The binder covers a patch of strands and neighbouring loops on a bacterial DUF2442 domain-containing protein, a surface where exposed backbone lies among polar and nonpolar side chains. The binder is a nanobody, numbered sequentially rather than by an antibody scheme. All structures and binding outcomes here are computed predictions, not assay measurements.

Target sequence: MLKVKKVQPNRNLTLNVELSDGRVGAFDMKPFVNKGVFVVLHDYDNFKKVRPFLSGVVWDNGADLSADTISCGLLSPNFKHSQDRVTKF

Starting nanobody: QVQLQESGGGLVQAGGSLRLSCAASGRTISTYFMGWFRQAPGKEREFVAAVWPNGDVTYYADSVKGRFTISRDNAKNTVFLQMNSLKPEDTAVYYCAGGLYVNLGRPAEGWDYWGKGTQVTVSS

Each candidate makes replacements in the incumbent, the best design so far, and is compared with it.

## Candidate 1: V57G, Y59R

In the binder's CDR2, Val57 rests against the target's Lys6, while Tyr59 hydrogen-bonds to Glu18 and lies against both Glu18 and Val24. Together, V57G and Y59R are predicted to weaken binding greatly, and the starting design stays.

No reliable pose emerges. Arginine could in principle pair with glutamate, but it lacks tyrosine's ring, and glycine has no side chain to offer Lys6. Either loss could be responsible.

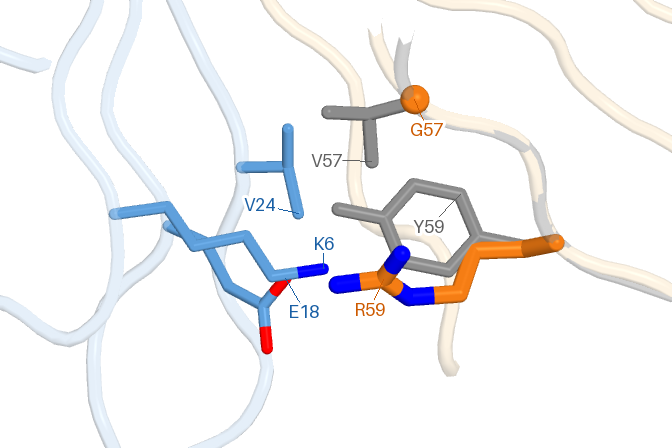
V57G and Y59R, laid onto the earlier pose near Lys6, Glu18 and Val24, with old side chains gray, new ones orange and target residues blue. The close-ups each come from a single predicted structure, whose polar contacts are dashed; the text follows the consensus of the predictions, so the two can differ.

## Candidate 2: F33L, Y101F

Phe33 of CDR1 covers the target's Asn16, Val24 and Gly25, and Tyr101 of CDR3 leans on its Leu74. Scoring F33L with Y101F suggests poorer binding, so neither is kept.

The complex again cannot be placed with confidence. Both replacements preserve nonpolar character, but one removes a ring and the other a hydroxyl, and their effects cannot be separated.

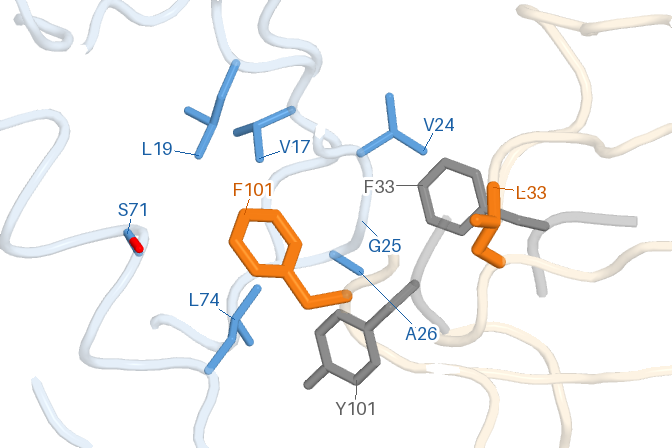
F33L and Y101F near the target's Val24, Gly25, Ala26 and Leu74.

## Candidate 3: Y101T, W111Y, D112E

Within CDR3, Tyr101 contacts the target's Leu74, whereas Trp111 and Asp112 have no steady partner on the target. Benchmarked against the incumbent, the Y101T, W111Y and D112E variant ranks higher for predicted binding and takes its place.

Thr101 settles against the target's Gly25 and hydrogen-bonds to the backbone of Leu75. Glu112 grazes Pro77, and Tyr111 has no lasting contact. In CDR2, Asn54 and Val57 loosen their packing on Gln8 and Lys6. A small polar side chain reaching backbone is a plausible source of the gain, although the credit belongs to the set.

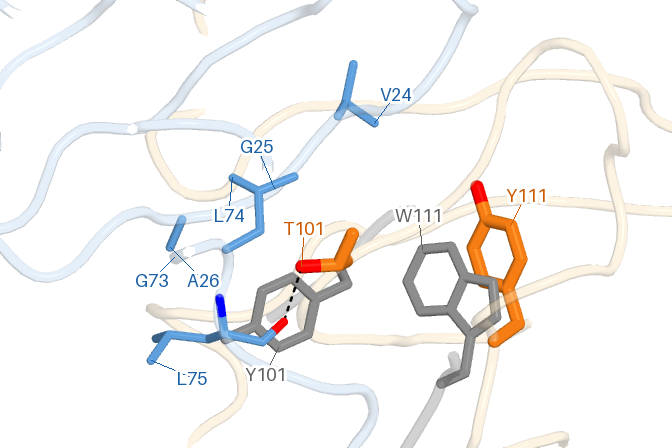
Y101T and W111Y, with the target's Gly25, Leu74 and Leu75.

## Candidate 4: V57I, G105A

Val57 now only brushes the target's Lys6, as Gly105 of CDR3 does its Gly22. V57I and G105A in the binder are predicted to strengthen binding, and both carry forward.

The longer Ile57 restores packing on Lys6, probably along the lysine's hydrocarbon stem, while Ala105 skims Asp21 and Gly22. The binder's Leu100 also gains a backbone hydrogen bond with the target's Ala26, and Thr101 meets Leu74. Better reach, a stiffer loop or both may contribute.

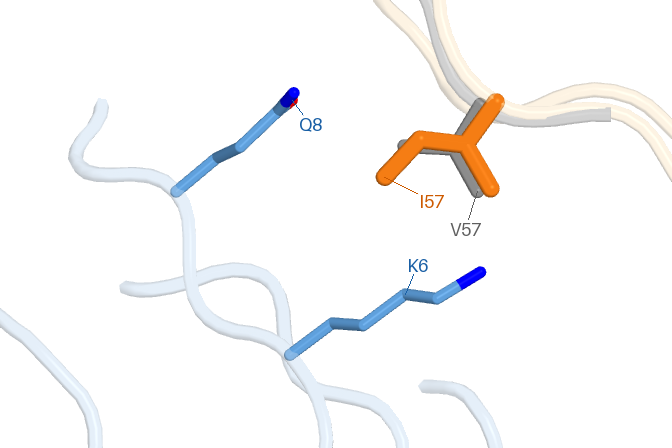
V57I beside the target's Lys6 and Gln8.

## Candidate 5: A108G

Ala108 lies in CDR3 and makes no sustained contact with the target. Scoring A108G suggests better binding, and this candidate becomes the incumbent.

Gly108 makes no such contact either, so contacts do not explain the gain. Glycine's backbone freedom may help the loop adopt its bound shape.

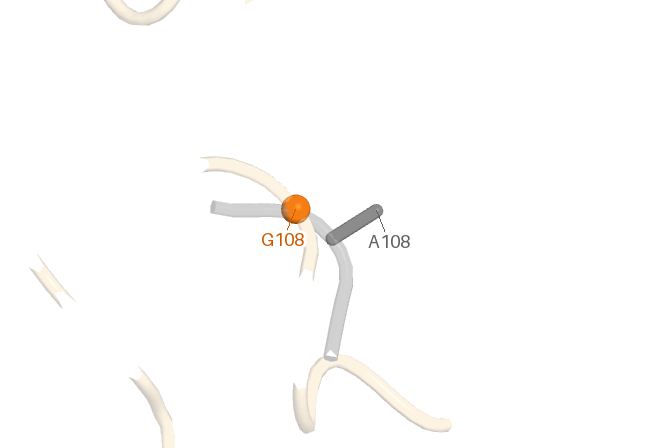
A108G, with no target residue close enough to be drawn.

## Candidate 6: L100G, E112D

In the incumbent's CDR3, Leu100 pairs its backbone with the target's Ala26 and nestles against Leu75 and Phe89, while Glu112 rests on Pro77. With L100G and E112D, the variant ranks far below the incumbent for predicted binding and is dropped.

Gly100 merely grazes the target's Val24 to Ala26, and the shorter Asp112 falls away from Pro77. The binder's Thr101 loses Leu74, although Leu104 picks up Glu18. Stripping side-chain contact from this edge of the interface is the likely cost.

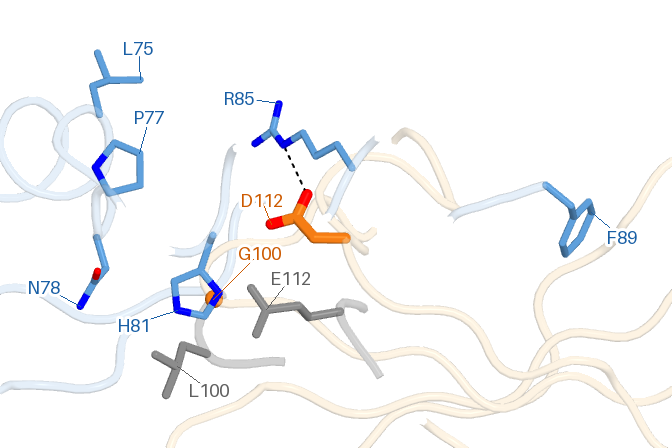
L100G and E112D near the target's Leu75, Pro77 and Phe89.

## Candidate 7: F33T, T101G

The binder's Phe33 spans the target's Asn16, Val24 and Gly25, and Thr101 touches Gly25 and Leu74 while bonding to the Leu75 backbone. F33T with T101G is predicted to weaken binding sharply, and the incumbent stands.

Both smaller residues make only glancing contacts. The pose shifts, bringing the binder's Leu104 onto Glu18 and breaking the bond between Leu100 and the target's Ala26. Too little side chain probably remains to seat the loops.

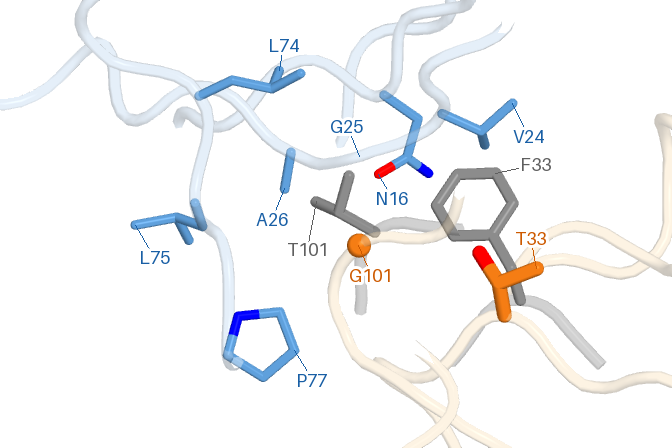
F33T and T101G, with the target's Asn16, Val24, Gly25 and Leu75.

## Candidate 8: F33L, T101W, L104T

Phe33 and Thr101 of the binder both border the target's Gly25. Leu104, in CDR3, forms a backbone hydrogen bond with Gly22 and covers Gly22 and Val24. Scoring F33L, T101W and L104T together suggests much poorer binding, and none is retained.

Leu33 reaches only Val24. Trp101 spreads over Val24, Gly25, Ser76 and Pro77 but lacks the bond to Leu75, and Thr104 trades packing for further hydrogen bonding to Gly22. The Leu100–Ala26 bond and Glu112–Pro77 contact disappear. The new contacts apparently cannot make up for the lost fit.

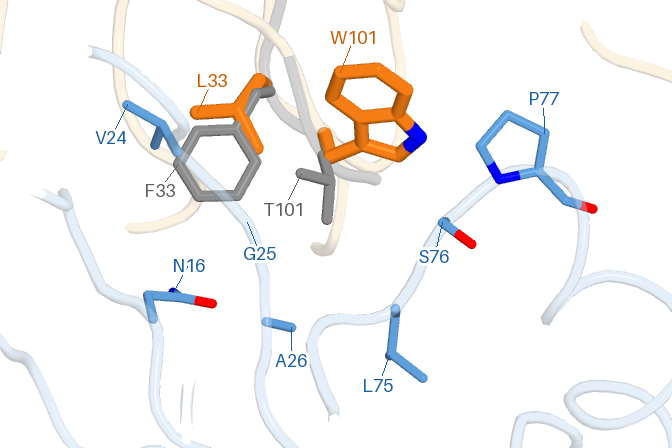
F33L and T101W near the target's Val24, Gly25, Ser76 and Pro77.

## Candidate 9: W52N

Trp52 of CDR2 lies across the target's Lys6, Gln8, Asn16, Val17 and Glu18. Set against the incumbent, the W52N variant ranks far lower for predicted binding and is discarded.

No dependable pose is found. Although this patch is largely polar, it seems to need a broad ring lying over its side chains, which a small amide cannot supply.

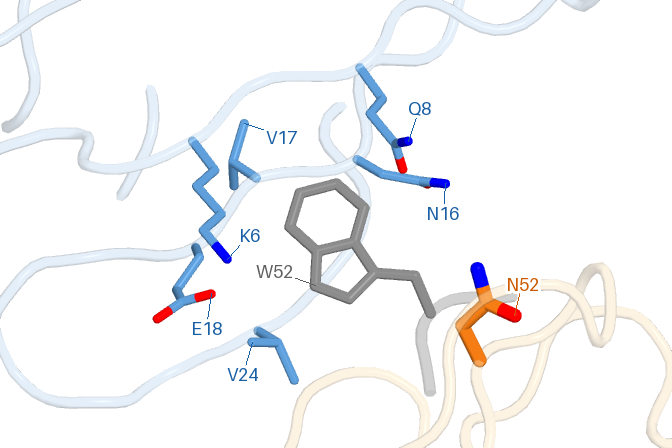
W52N with the target's Lys6, Gln8, Asn16, Val17 and Glu18.

## Candidate 10: T31I, L100Y

Thr31 of CDR1 touches the target's Phe89, as does Leu100, which also contacts Leu75 and bonds to Ala26. T31I and L100Y in the binder are expected to weaken binding severely, so the incumbent remains.

Ile31 finds no steady partner, and Tyr100 keeps Leu75 without Phe89 or the backbone bond. Shape appears to matter more here than added bulk.

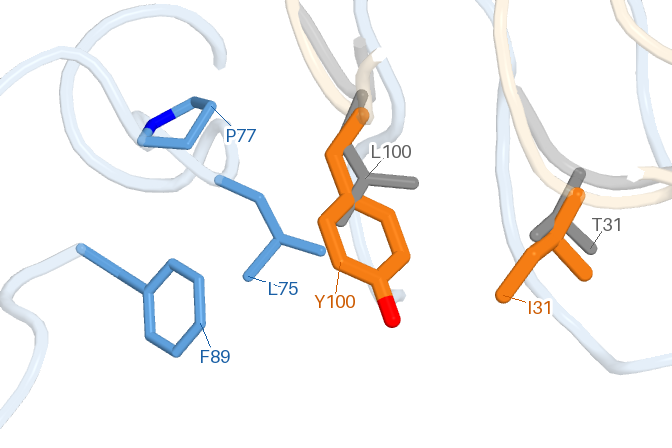
T31I and L100Y near the target's Leu75, Pro77 and Phe89.

## Candidate 11: L104V

The binder's Leu104 covers the target's Gly22 and Val24 and bonds to the Gly22 backbone. Scoring L104V suggests poorer binding, and leucine stays.

Val104 keeps those contacts, and the neighbouring Asn103 gains packing on Gly22 and a hydrogen bond to the target's Asp21 backbone. Yet the Leu100–Ala26 bond is lost. The shorter side chain may reseat CDR3, tightening one end at the other's expense.

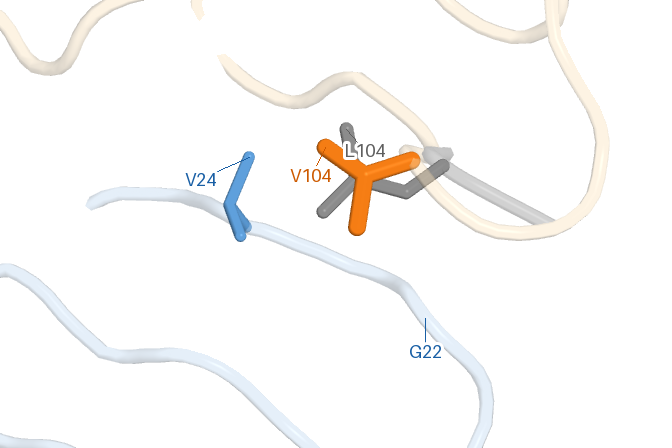
L104V beside the target's Gly22 and Val24.

## Candidate 12: D56E

Asp56 of CDR2 only just reaches the target's Gln8. The D56E variant ranks about level with the incumbent for predicted binding and is not adopted.

The longer Glu56 forms a hydrogen bond with Gln8. Such a bond at the rim may gain little, since it replaces bonds to water.

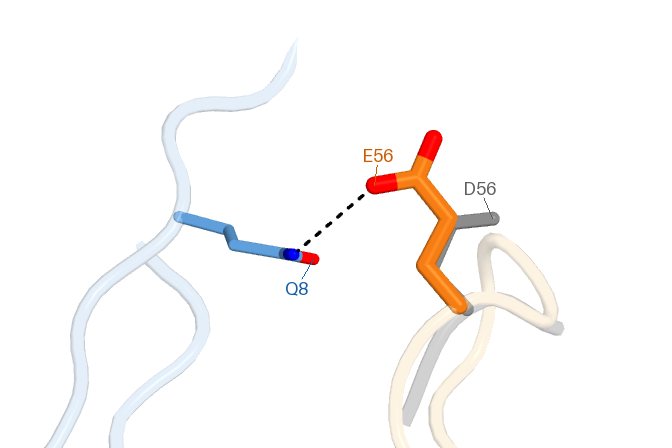
D56E beside the target's Gln8.

## Candidate 13: F33E

The ring of the binder's Phe33 lies over the target's Asn16, Val24 and Gly25. F33E alone is predicted to weaken binding greatly and is set aside.

Glu33 retains only Val24, and the Leu100–Ala26 bond opens. A charge is probably unwelcome here, but leucine and threonine also cover less, which points to the value of a flat ring over a side-chain-free glycine.

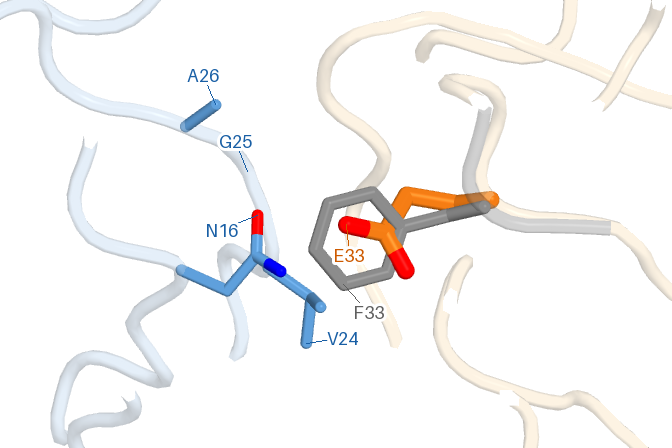
F33E with the target's Asn16, Val24, Gly25 and Ala26.

## Candidate 14: I57L, L100F, L104V

The binder's Ile57 rests on the target's Lys6, Leu100 engages Ala26, Leu75 and Phe89, and Leu104 covers Gly22 and Val24. Scoring I57L, L100F and L104V together suggests much poorer binding, leaving the incumbent in place.

Leu57 leaves Lys6, and Phe100 abandons leucine's partners for Pro77 and Phe79. Val104 holds its contacts and Asn103 gains Gly22, but Trp52 loses Glu18 and Pro53 loses Asn16. L104V is already unfavorable alone, and the other changes of shape probably add to the damage.

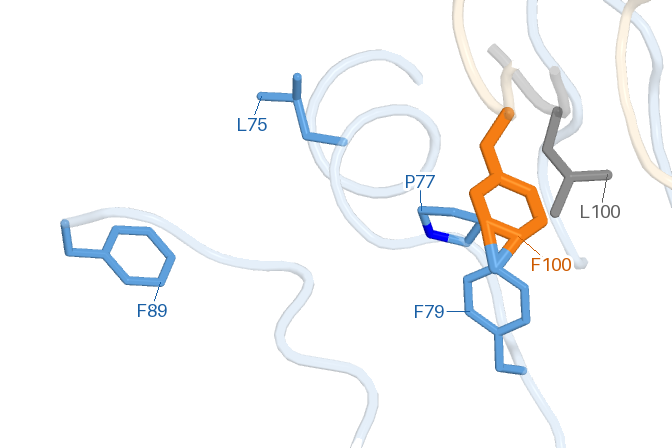
L100F near the target's Leu75, Pro77, Phe79 and Phe89.

## Candidate 15: W52Y, Y59W

In CDR2, Trp52 stretches from the target's Lys6 to Glu18, and Tyr59 hydrogen-bonds to Glu18 and touches Val24. Compared with the incumbent, the W52Y and Y59W variant ranks far lower for predicted binding and is not kept.

Its pose is uncertain. The aromatics seem not to be interchangeable: tyrosine offers less surface at 52, and tryptophan lacks the hydroxyl at 59.

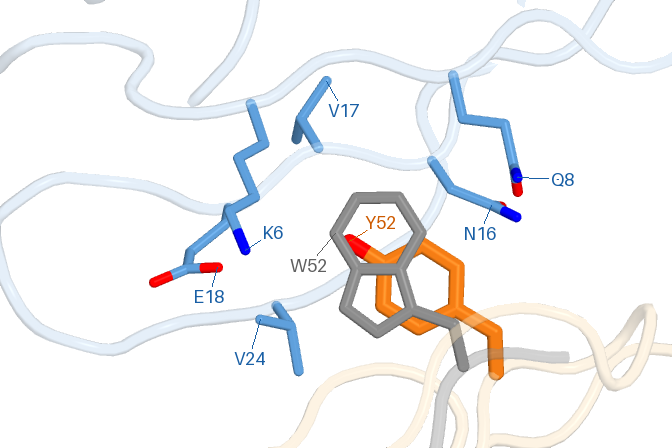
W52Y with the target's Lys6, Gln8, Asn16 and Glu18.

## Candidate 16: P53F, N103Q, L104F

Pro53 of CDR2 meets the target's Asn16, while in CDR3 Asn103 lies against Arg23 and Leu104 against Gly22 and Val24. P53F, N103Q and L104F are jointly predicted to weaken binding steeply, and the incumbent holds.

Phe53 takes up Asn16 and Gly25, both of which the binder's Phe33 loses. Gln103 leaves Arg23 for Gly22 and the Asp21 backbone, and Phe104 keeps Val24 and the Gly22 bond. The Leu100–Ala26 bond is gone. The larger residues may crowd out existing contacts.

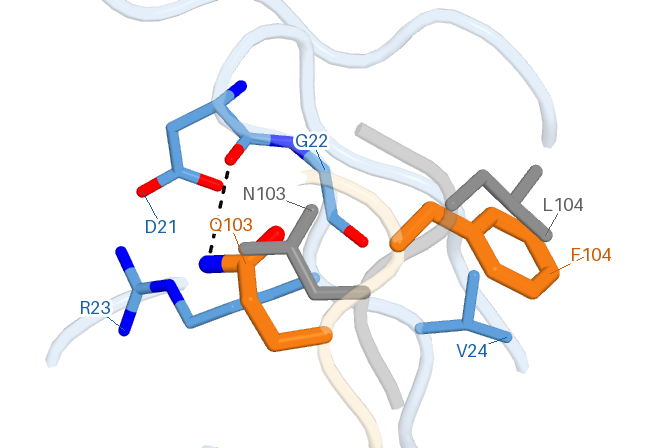
N103Q and L104F beside the target's Asp21, Gly22, Arg23 and Val24.

## Candidate 17: F33M, P53V

The binder's Phe33 and Pro53 share the target's Asn16, with Phe33 extending over Val24 and Gly25. Scoring F33M with P53V suggests poorer binding, and both are dropped.

Met33 holds only Val24, Val53 skims Asn10 and Asn16, and the Leu100–Ala26 bond is again absent. Flexible methionine seems a poor substitute for the ring, though losing proline's rigidity may also count.

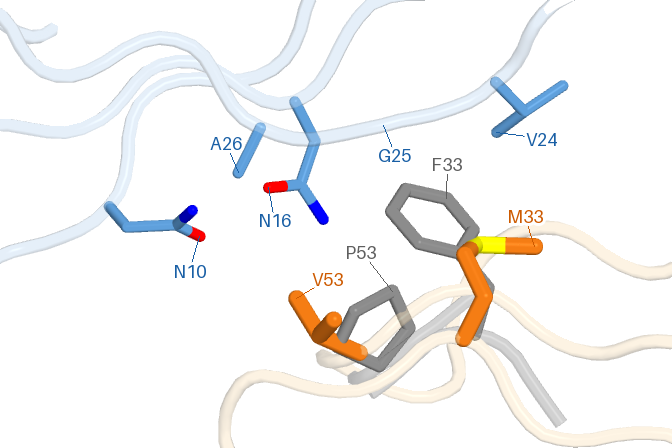
F33M and P53V near the target's Asn10, Asn16, Val24 and Gly25.

## The resulting design

The best design is candidate 5, which carries V57I, Y101T, G105A, A108G, W111Y and D112E. Its predicted binding is far better than that of the starting nanobody, and its interface is modelled with confidence.

Final sequence: QVQLQESGGGLVQAGGSLRLSCAASGRTISTYFMGWFRQAPGKEREFVAAVWPNGDITYYADSVKGRFTISRDNAKNTVFLQMNSLKPEDTAVYYCAGGLTVNLARPGEGYEYWGKGTQVTVSS

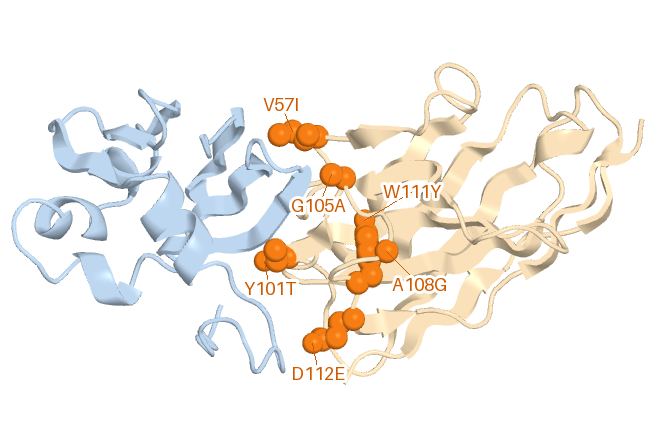
The final complex, with the target pale blue, the binder pale orange and side chains that differ from the start as orange spheres.

## What this target wants

The predictions favor a CDR3 that runs along the target's exposed strand, with binder positions 100, 102 and 104 pairing backbone to backbone with Ala26, Val24 and Gly22. Many lower-ranked candidates lose the Ala26 bond. Leucine is preferred at 104, and apparently at 100, where it reaches Leu75 and Phe89. Between them, a small polar threonine at 101 finds the Leu75 backbone.

They also favor particular aromatics on the binder: tryptophan at 52 across the patch from Lys6 to Glu18, phenylalanine at 33 over Val24 and Gly25, and tyrosine at 59 bonding to Glu18. Pro53, Ile57 and Glu112 supply supporting contacts, though none is tested alone, and glycine is favored at 108 without steady target contact.

The changes to avoid, by these predictions, are shrinking the ring at 52, putting a charge at 33 and shortening the leucine at 104. Aromatics at 100 and glycine at 100 or 101 appear only in poorly ranked combinations. An extra hydrogen bond at the rim offers little reason to expect tighter binding.